Side-chain swaps in a nanobody against a bacterial ABM domain-containing protein

The surface this nanobody covers is part helix and part strand, with hydrophobic side chains lying among charged and polar ones. It belongs to our target, a bacterial ABM domain-containing protein. Every structure here is predicted, and every effect comes from a computed assessment of the interface rather than a measurement.

Here is the target: MIQISGTIKLGRTIDAATRKAIVEMVRASRAEDGCLDYTFASDIADPDTLILFERWRDRAALDAHGQSEHMAEFQKVMAANPPQSRDLRIYETDDGQPLG

And here is the starting nanobody: QVQLQESGGGLVQAGGSLRLSCAASGFSVFIYDMGWYRQAPGKEREFVAAIQFFWGTEYADSVKGRFTISRDNAKNTVYLQMNSLKPEDTAVYYCAARVFESTRLQDYWGQGTQVTVSS

Folding the sequences together gives this model.
Amino acid sequence: MIQISGTIKLGRTIDAATRKAIVEMVRASRAEDGCLDYTFASDIADPDTLILFERWRDRAALDAHGQSEHMAEFQKVMAANPPQSRDLRIYETDDGQPLG
Amino acid sequence: QVQLQESGGGLVQAGGSLRLSCAASGFSVFIYDMGWYRQAPGKEREFVAAIQFFWGTEYADSVKGRFTISRDNAKNTVYLQMNSLKPEDTAVYYCAARVFESTRLQDYWGQGTQVTVSS
Repeated sequence: MIQISGTIKLGRTIDAATRKAIVEMVRASRAEDGCLDYTFASDIADPDTLILFERWRDRAALDAHGQSEHMAEFQKVMAANPPQSRDLRIYETDDGQPLG
Repeated sequence: QVQLQESGGGLVQAGGSLRLSCAASGFSVFIYDMGWYRQAPGKEREFVAAIQFFWGTEYADSVKGRFTISRDNAKNTVYLQMNSLKPEDTAVYYCAARVFESTRLQDYWGQGTQVTVSS
């Protein structure tokens, strides 16, 4: 299982077009074969920071995600609205143990 | 197997333009960081340009405004458009990728393509 997670500092308030593009990206990515989780969230303490959380079954699923039409469309939007900074990490790991 | 193949190098007069291509296989160019580096005779290999996982591009100061990195998802190819070329741009240009394999990121390099800018 492959996890990608971290933060993306926007440096500005998210506009309606960017929010819509993120929602479309999330929904399309969740429908992909081999997508276990795909979420963008706002940091409650710093709403201009997005938190990204992805889990993929394997490398092939992640590679197919990278070549998807929704990824290409999302990248056009983000290229027009570049973030201030990022701190994303990639892990090869297990499903973890449930707490609680 | 991850492979990178550069093409498009050659001889060009100062002020001219050239487009380099890097065809990738074994991974998607959209997912990982891709870049161009160059090495002139007797010098260290230096960074030229990078296109990163969905945040855009970075350039060395010496090429800003003259060079443009881009990608074509359908061809799984990264490009370097080089305009307003100068003799100091003469070098072997290498395509590079950082690809996640097993538990770590690994660096891959192409064989290089020669760019020669005559005065």

Numbering runs sequentially along each chain, without an antibody scheme. Each variant is compared with the template, the best design so far.

We begin with V99Y, in the binder's CDR3 loop. With this swap in place, the binder is predicted to underperform the template. Valine only grazes the target's R59, and with tyrosine the complex cannot be modelled confidently. Perhaps the ring is too bulky for this spot. We keep V99.

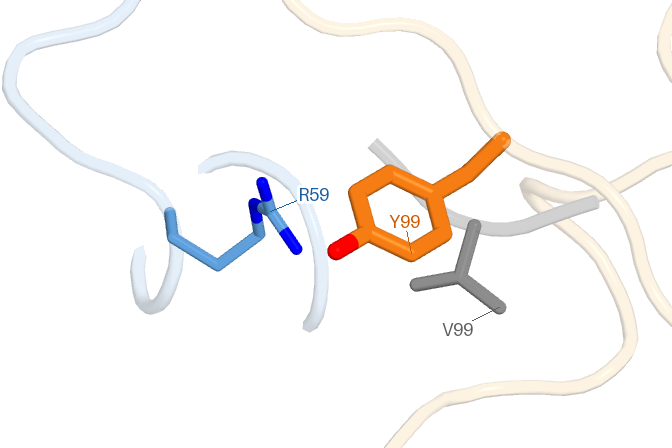
V99Y laid onto the template's pose near target R59, with the old side chain gray, the new one orange and the target blue. These views use one predicted model apiece and draw its polar contacts as dashes; the discussion ignores those that don't recur across predictions.

The Y32Q variant, in CDR1, is a weaker predicted binder than the template. Tyrosine lightly brushes the target's R59, L62 and D63, and glutamine leaves the binder's placement uncertain. Such faint contacts don't explain the loss. Y32 stays.

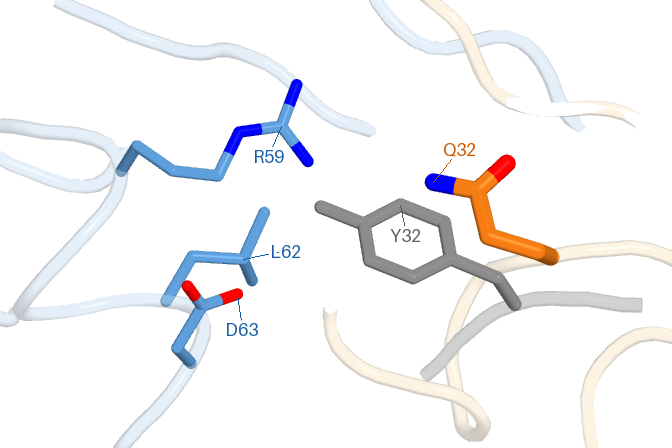
Y32Q beside target R59, L62 and D63.

The F54L variant in CDR2, modelled with the target, seems a stronger binder. Phenylalanine rests against the target's I8, L52, F74 and L88. Leucine keeps F74, trades the others for F40 and M71, and makes a backbone hydrogen bond to Q75. The binder's Y32 also gains a hydrogen bond to target R59. A smaller side chain that is still hydrophobic may let the loop settle toward the helix. This becomes the template.

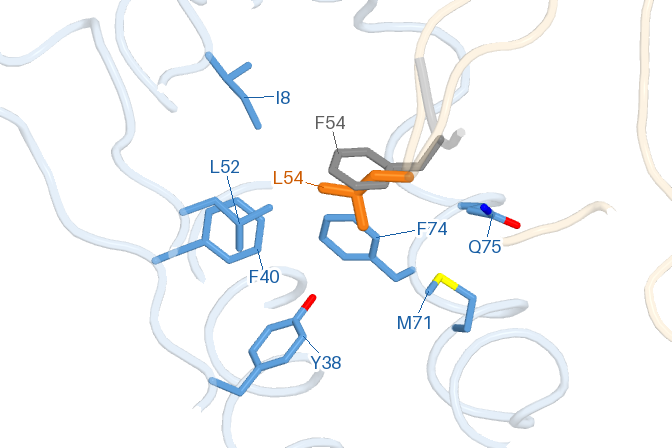
F54L among target I8, F40, L52, M71, F74 and Q75.

For F100I, in CDR3, the predicted binding outlook is negative. Phenylalanine lies along the target strand at I90, Y91 and E92, with a backbone hydrogen bond to R59. Isoleucine gives no reliable model. Both are hydrophobic, so the flat ring may be what suits this strand. We keep F100.

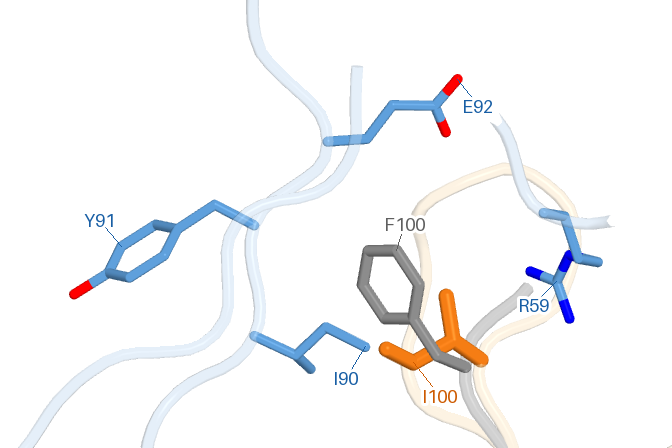
F100I laid onto the template's pose, with target R59, I90, Y91 and E92.

Built into the template together, the CDR1 swaps I31H and Y32F are predicted to loosen binding greatly. The binder's I31 sits against target L62 and G66, while its Y32 hydrogen-bonds to target R59. The variant cannot be placed with confidence. Histidine adds polarity to a nonpolar contact and phenylalanine lacks tyrosine's hydroxyl, so either could be responsible. Neither is kept.

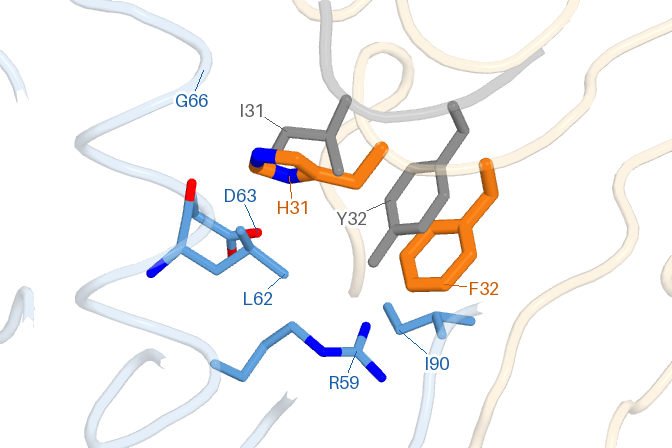
I31H and Y32F near target R59, L62, D63, G66 and I90.

With W55L in CDR2, the binder appears to match the template in predicted binding. Tryptophan touches the target's I8, F74, M78 and P83, hydrogen-bonds to the backbone of N81, and makes a backbone hydrogen bond to R86. Leucine instead leans on S85 and R86.

Its neighbors rearrange too. The binder's F53 trades target I4 for M71, its L54 reaches I8, and its S28 bonds to the backbone of G66. Meanwhile its F30 leaves target G66, and its Y32 loses the bond to R59. These gains and losses may cancel. The template keeps W55.

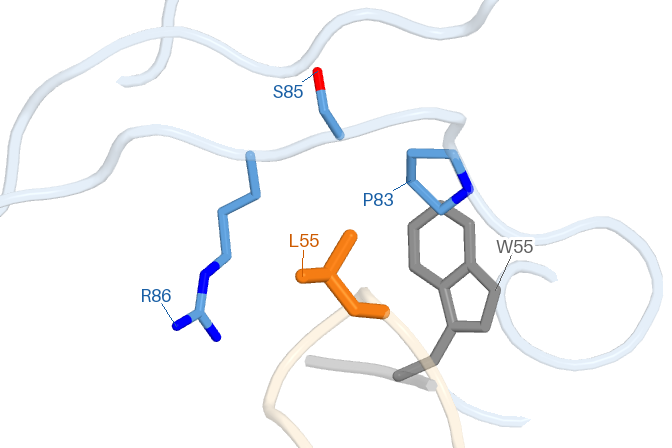
W55L, with the old binder laid onto the new pose, near target P83, S85 and R86.

The I31L variant, in CDR1, is expected to be a weaker binder than the template. Isoleucine fits against the target's L62 and G66, whereas leucine yields no dependable arrangement. The side chains are the same size, which suggests that the branching pattern matters against this helix. I31 stays.

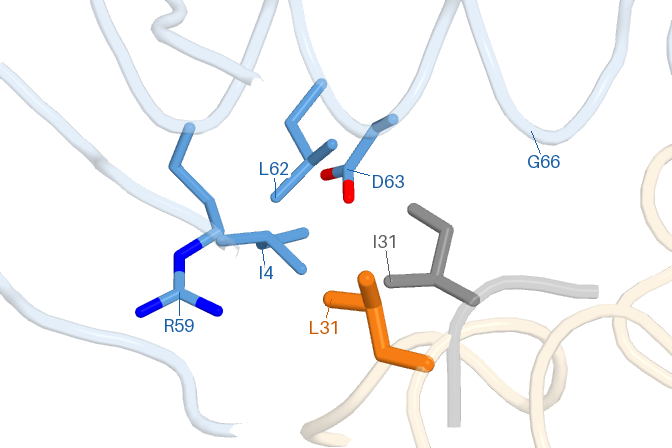
I31L with target I4, R59, L62, D63 and G66.

The variant pairing F53V in CDR2 with E101D in CDR3, modelled in the complex, seems a much weaker binder. In the template, F53 contacts target I4 and L88 and makes a backbone hydrogen bond to R86, while E101 just skims target R59. The new contacts are uncertain. Valine may be too short to reach those strands, but we cannot separate that from shortening the acidic side chain. Both swaps are dropped.

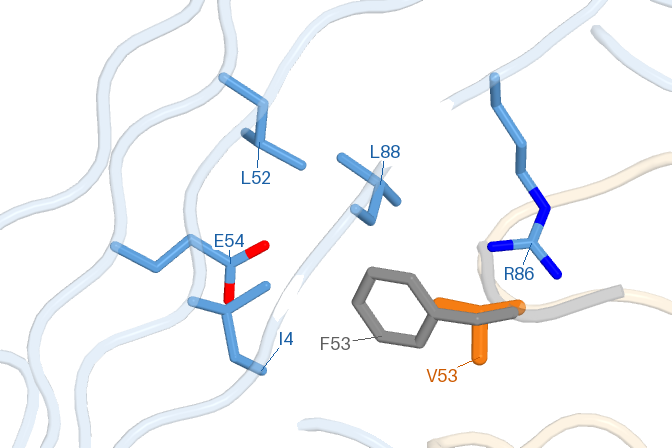
F53V with target I4, L52, E54, R86 and L88.

For L54H, in CDR2, the computed outlook for binding is unfavorable. Leucine nestles among the target's F40, M71 and F74, and histidine gives no trustworthy placement. A polar ring is probably a poor partner for such oily neighbors. We keep L54.

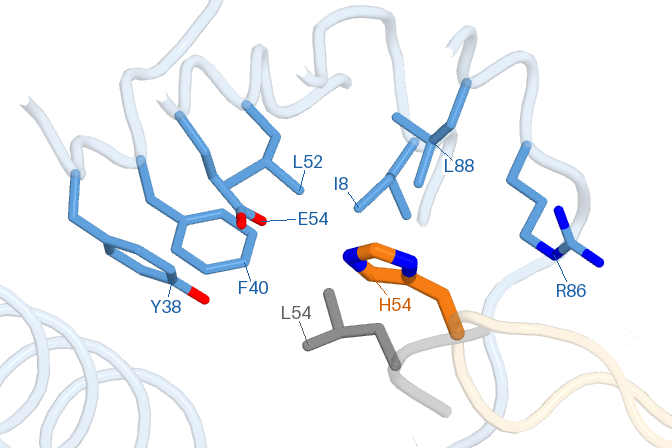
L54H among target I8, Y38, F40, L52, E54, R86 and L88.

Introduced together, I31K in CDR1 and F53Q in CDR2 sharply weaken predicted binding. The binder's I31 covers target L62 and G66, and its F53 covers I4 and L88. The variant has no convincing modelled fit. Burying charged or polar groups on these nonpolar patches is likely costly, though each swap's share is unknown. The template is unchanged.

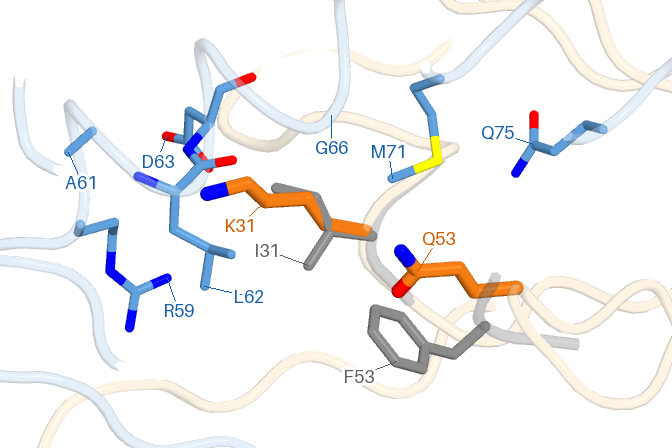
I31K and F53Q laid onto the template's pose, near target R59, L62, D63, G66, M71 and Q75.

With S28T in CDR1 and L54G in CDR2, the binder is predicted to fall short of the template. Serine only brushes target D63, G66 and Q67, while leucine is lodged against F40, M71 and F74. Where the variant sits is unclear. Glycine removes the hydrophobic side chain and adds flexibility, a plausible cause, although threonine may contribute. Neither goes forward.

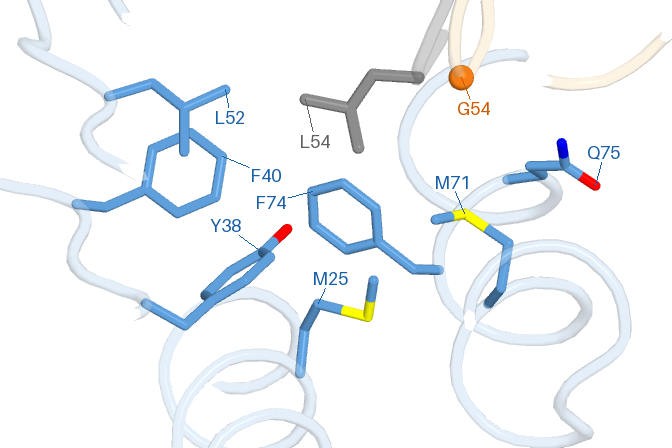
L54G with target Y38, F40, L52, M71, F74 and Q75.

The variant with F30Y in CDR1 and T103G in CDR3 is a far stronger predicted binder than the template. Tyrosine keeps phenylalanine's contacts with target G66, M71 and Q75, adds A72, and hydrogen-bonds to Q75. Threonine scarcely reaches target E92, but glycine makes a backbone hydrogen bond to it, perhaps because the loop can approach more closely. Elsewhere, the binder's W55 picks up target P82, and its Y32 loses the bond to R59. We cannot credit either swap alone, and both enter the template.

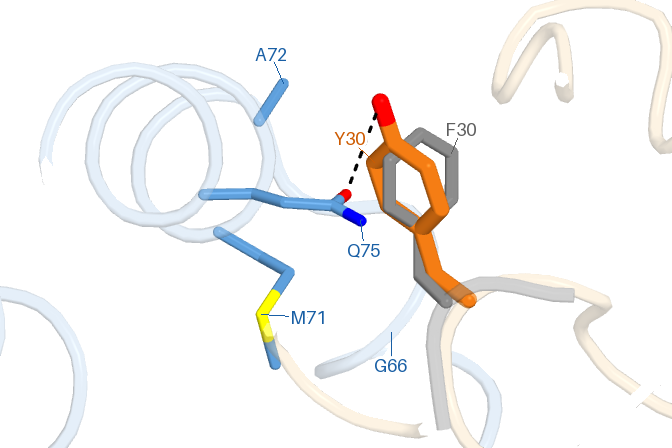
F30Y against target G66, M71, A72 and Q75.

The variant carrying I31Y in CDR1 and L105F in CDR3, as modelled, seems a weaker binder. Tyrosine keeps target L62 and G66, adds I4, H65 and M71, and hydrogen-bonds to E54. Phenylalanine touches target I90, just as leucine does. The binder's S28, N73 and S102 gain hydrogen bonds, yet its F53 loses target I4, its L54 loses M71, and its S28 slips off G66. Tyrosine may be displacing CDR2 from its partners, so added contacts need not add up to a better interface. We keep neither swap.

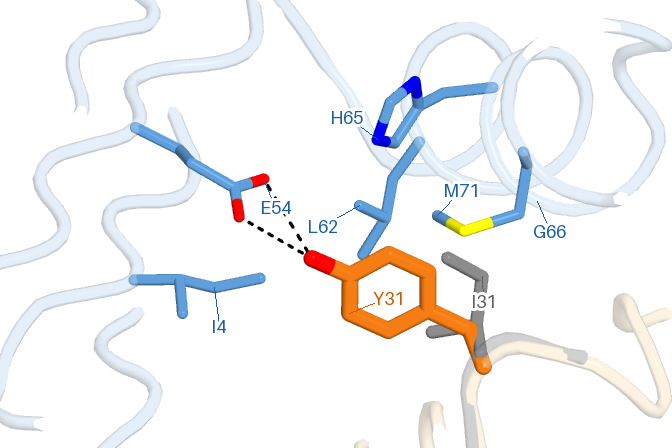
I31Y among target I4, E54, L62, H65, G66 and M71.

For F53Y with W55F, both in CDR2, the predicted binding outlook is negative. Tyrosine retains the contacts of F53, adds target M71, and hydrogen-bonds to target E54. Phenylalanine at 55 still touches target I8, M78, P83 and R86, but loses P82 and the backbone bond to R86. The binder's D33 gains a salt bridge to R86, and its S28 meets Q67. Burying the new hydroxyl may cost more than it returns, or the smaller ring may fit less well, but the contacts don't settle it. Both are set aside.

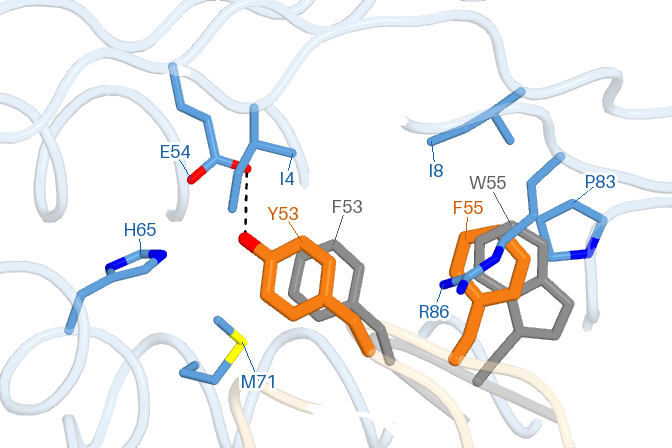
F53Y and W55F with target I4, I8, E54, M71, P83 and R86.

Placed in the template together, Y32P in CDR1 and L54I in CDR2 are computed to loosen binding severely. Tyrosine lightly meets target R59, L62 and D63, and leucine presses on M71 and F74. No reliable complex emerges for the variant. Proline could distort its loop, and isoleucine's branching could fit the helix less well. The template stands.

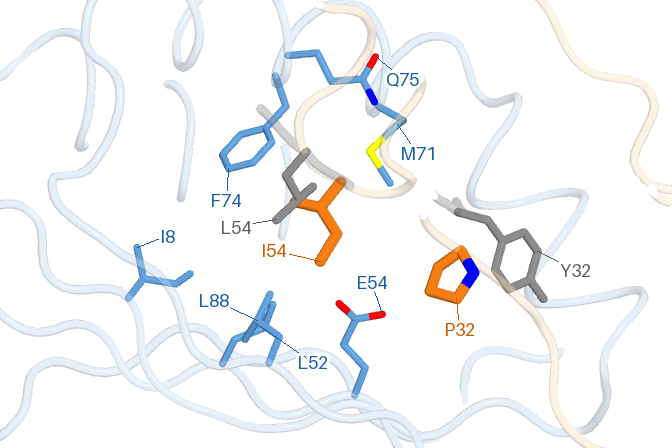
Y32P and L54I, with target I8, L52, M71, F74, Q75 and L88.

With Y30S in CDR1, the binder is predicted to outbind the template. Tyrosine spans target G66, M71, A72 and Q75. Serine keeps only G66 and hydrogen-bonds to its backbone. The binder's framework residue N73 gains a backbone hydrogen bond to target Q67 and a hydrogen bond to Q75, while its E101 loses a salt bridge to R59. The small side chain may let the framework move in and take over at Q75. We keep S30.

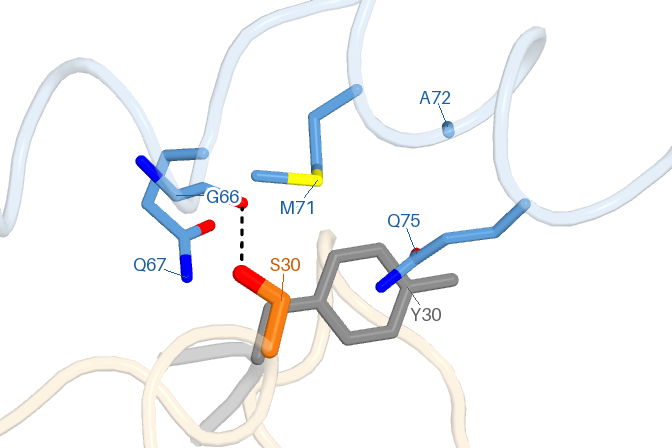
Y30S beside target G66, Q67, M71, A72 and Q75.

The best design overall therefore carries F30S, F54L and T103G, and its predicted binding is far better than the start's.

Here is its sequence: QVQLQESGGGLVQAGGSLRLSCAASGFSVSIYDMGWYRQAPGKEREFVAAIQFLWGTEYADSVKGRFTISRDNAKNTVYLQMNSLKPEDTAVYYCAARVFESGRLQDYWGQGTQVTVSS

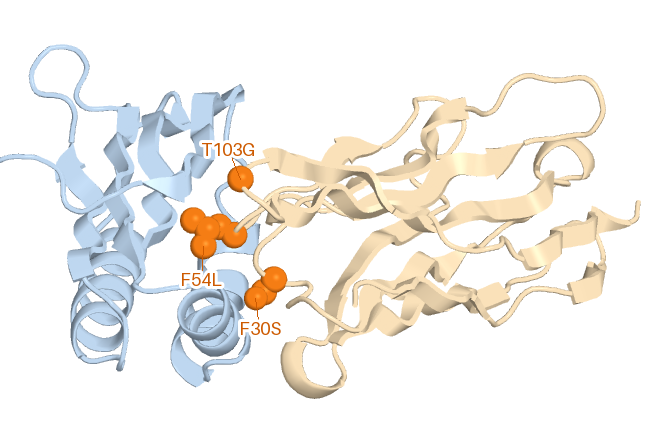
The whole final complex, with the target pale blue, the binder pale orange and the side chains that differ from the start as orange spheres.

So what does this target want? The predictions favor a hydrophobic CDR2, with the binder's F53 on target I4, L52 and L88, and its L54 on M71 and F74. At 54, leucine does better than phenylalanine or histidine. The binder's W55 covers target I8, F74, M78 and P83, although leucine does about as well where it is tried. In CDR1 they favor isoleucine at 31, against target L62 and G66, and tyrosine at 32, which bonds to R59 in the final model. In CDR3 they favor an aromatic ring at 100, along target I90 to E92.

Around that core, the models favor small residues that allow hydrogen bonds involving the backbone: serine at 30 beside target G66, and possibly glycine at 103 beside E92, though that swap is never tested alone. They argue against a bulky ring at 99 and against reshaping I31. They also disfavor polar side chains at 31, 53 and 54, bearing in mind that at 31 and 53 this evidence comes only from paired swaps.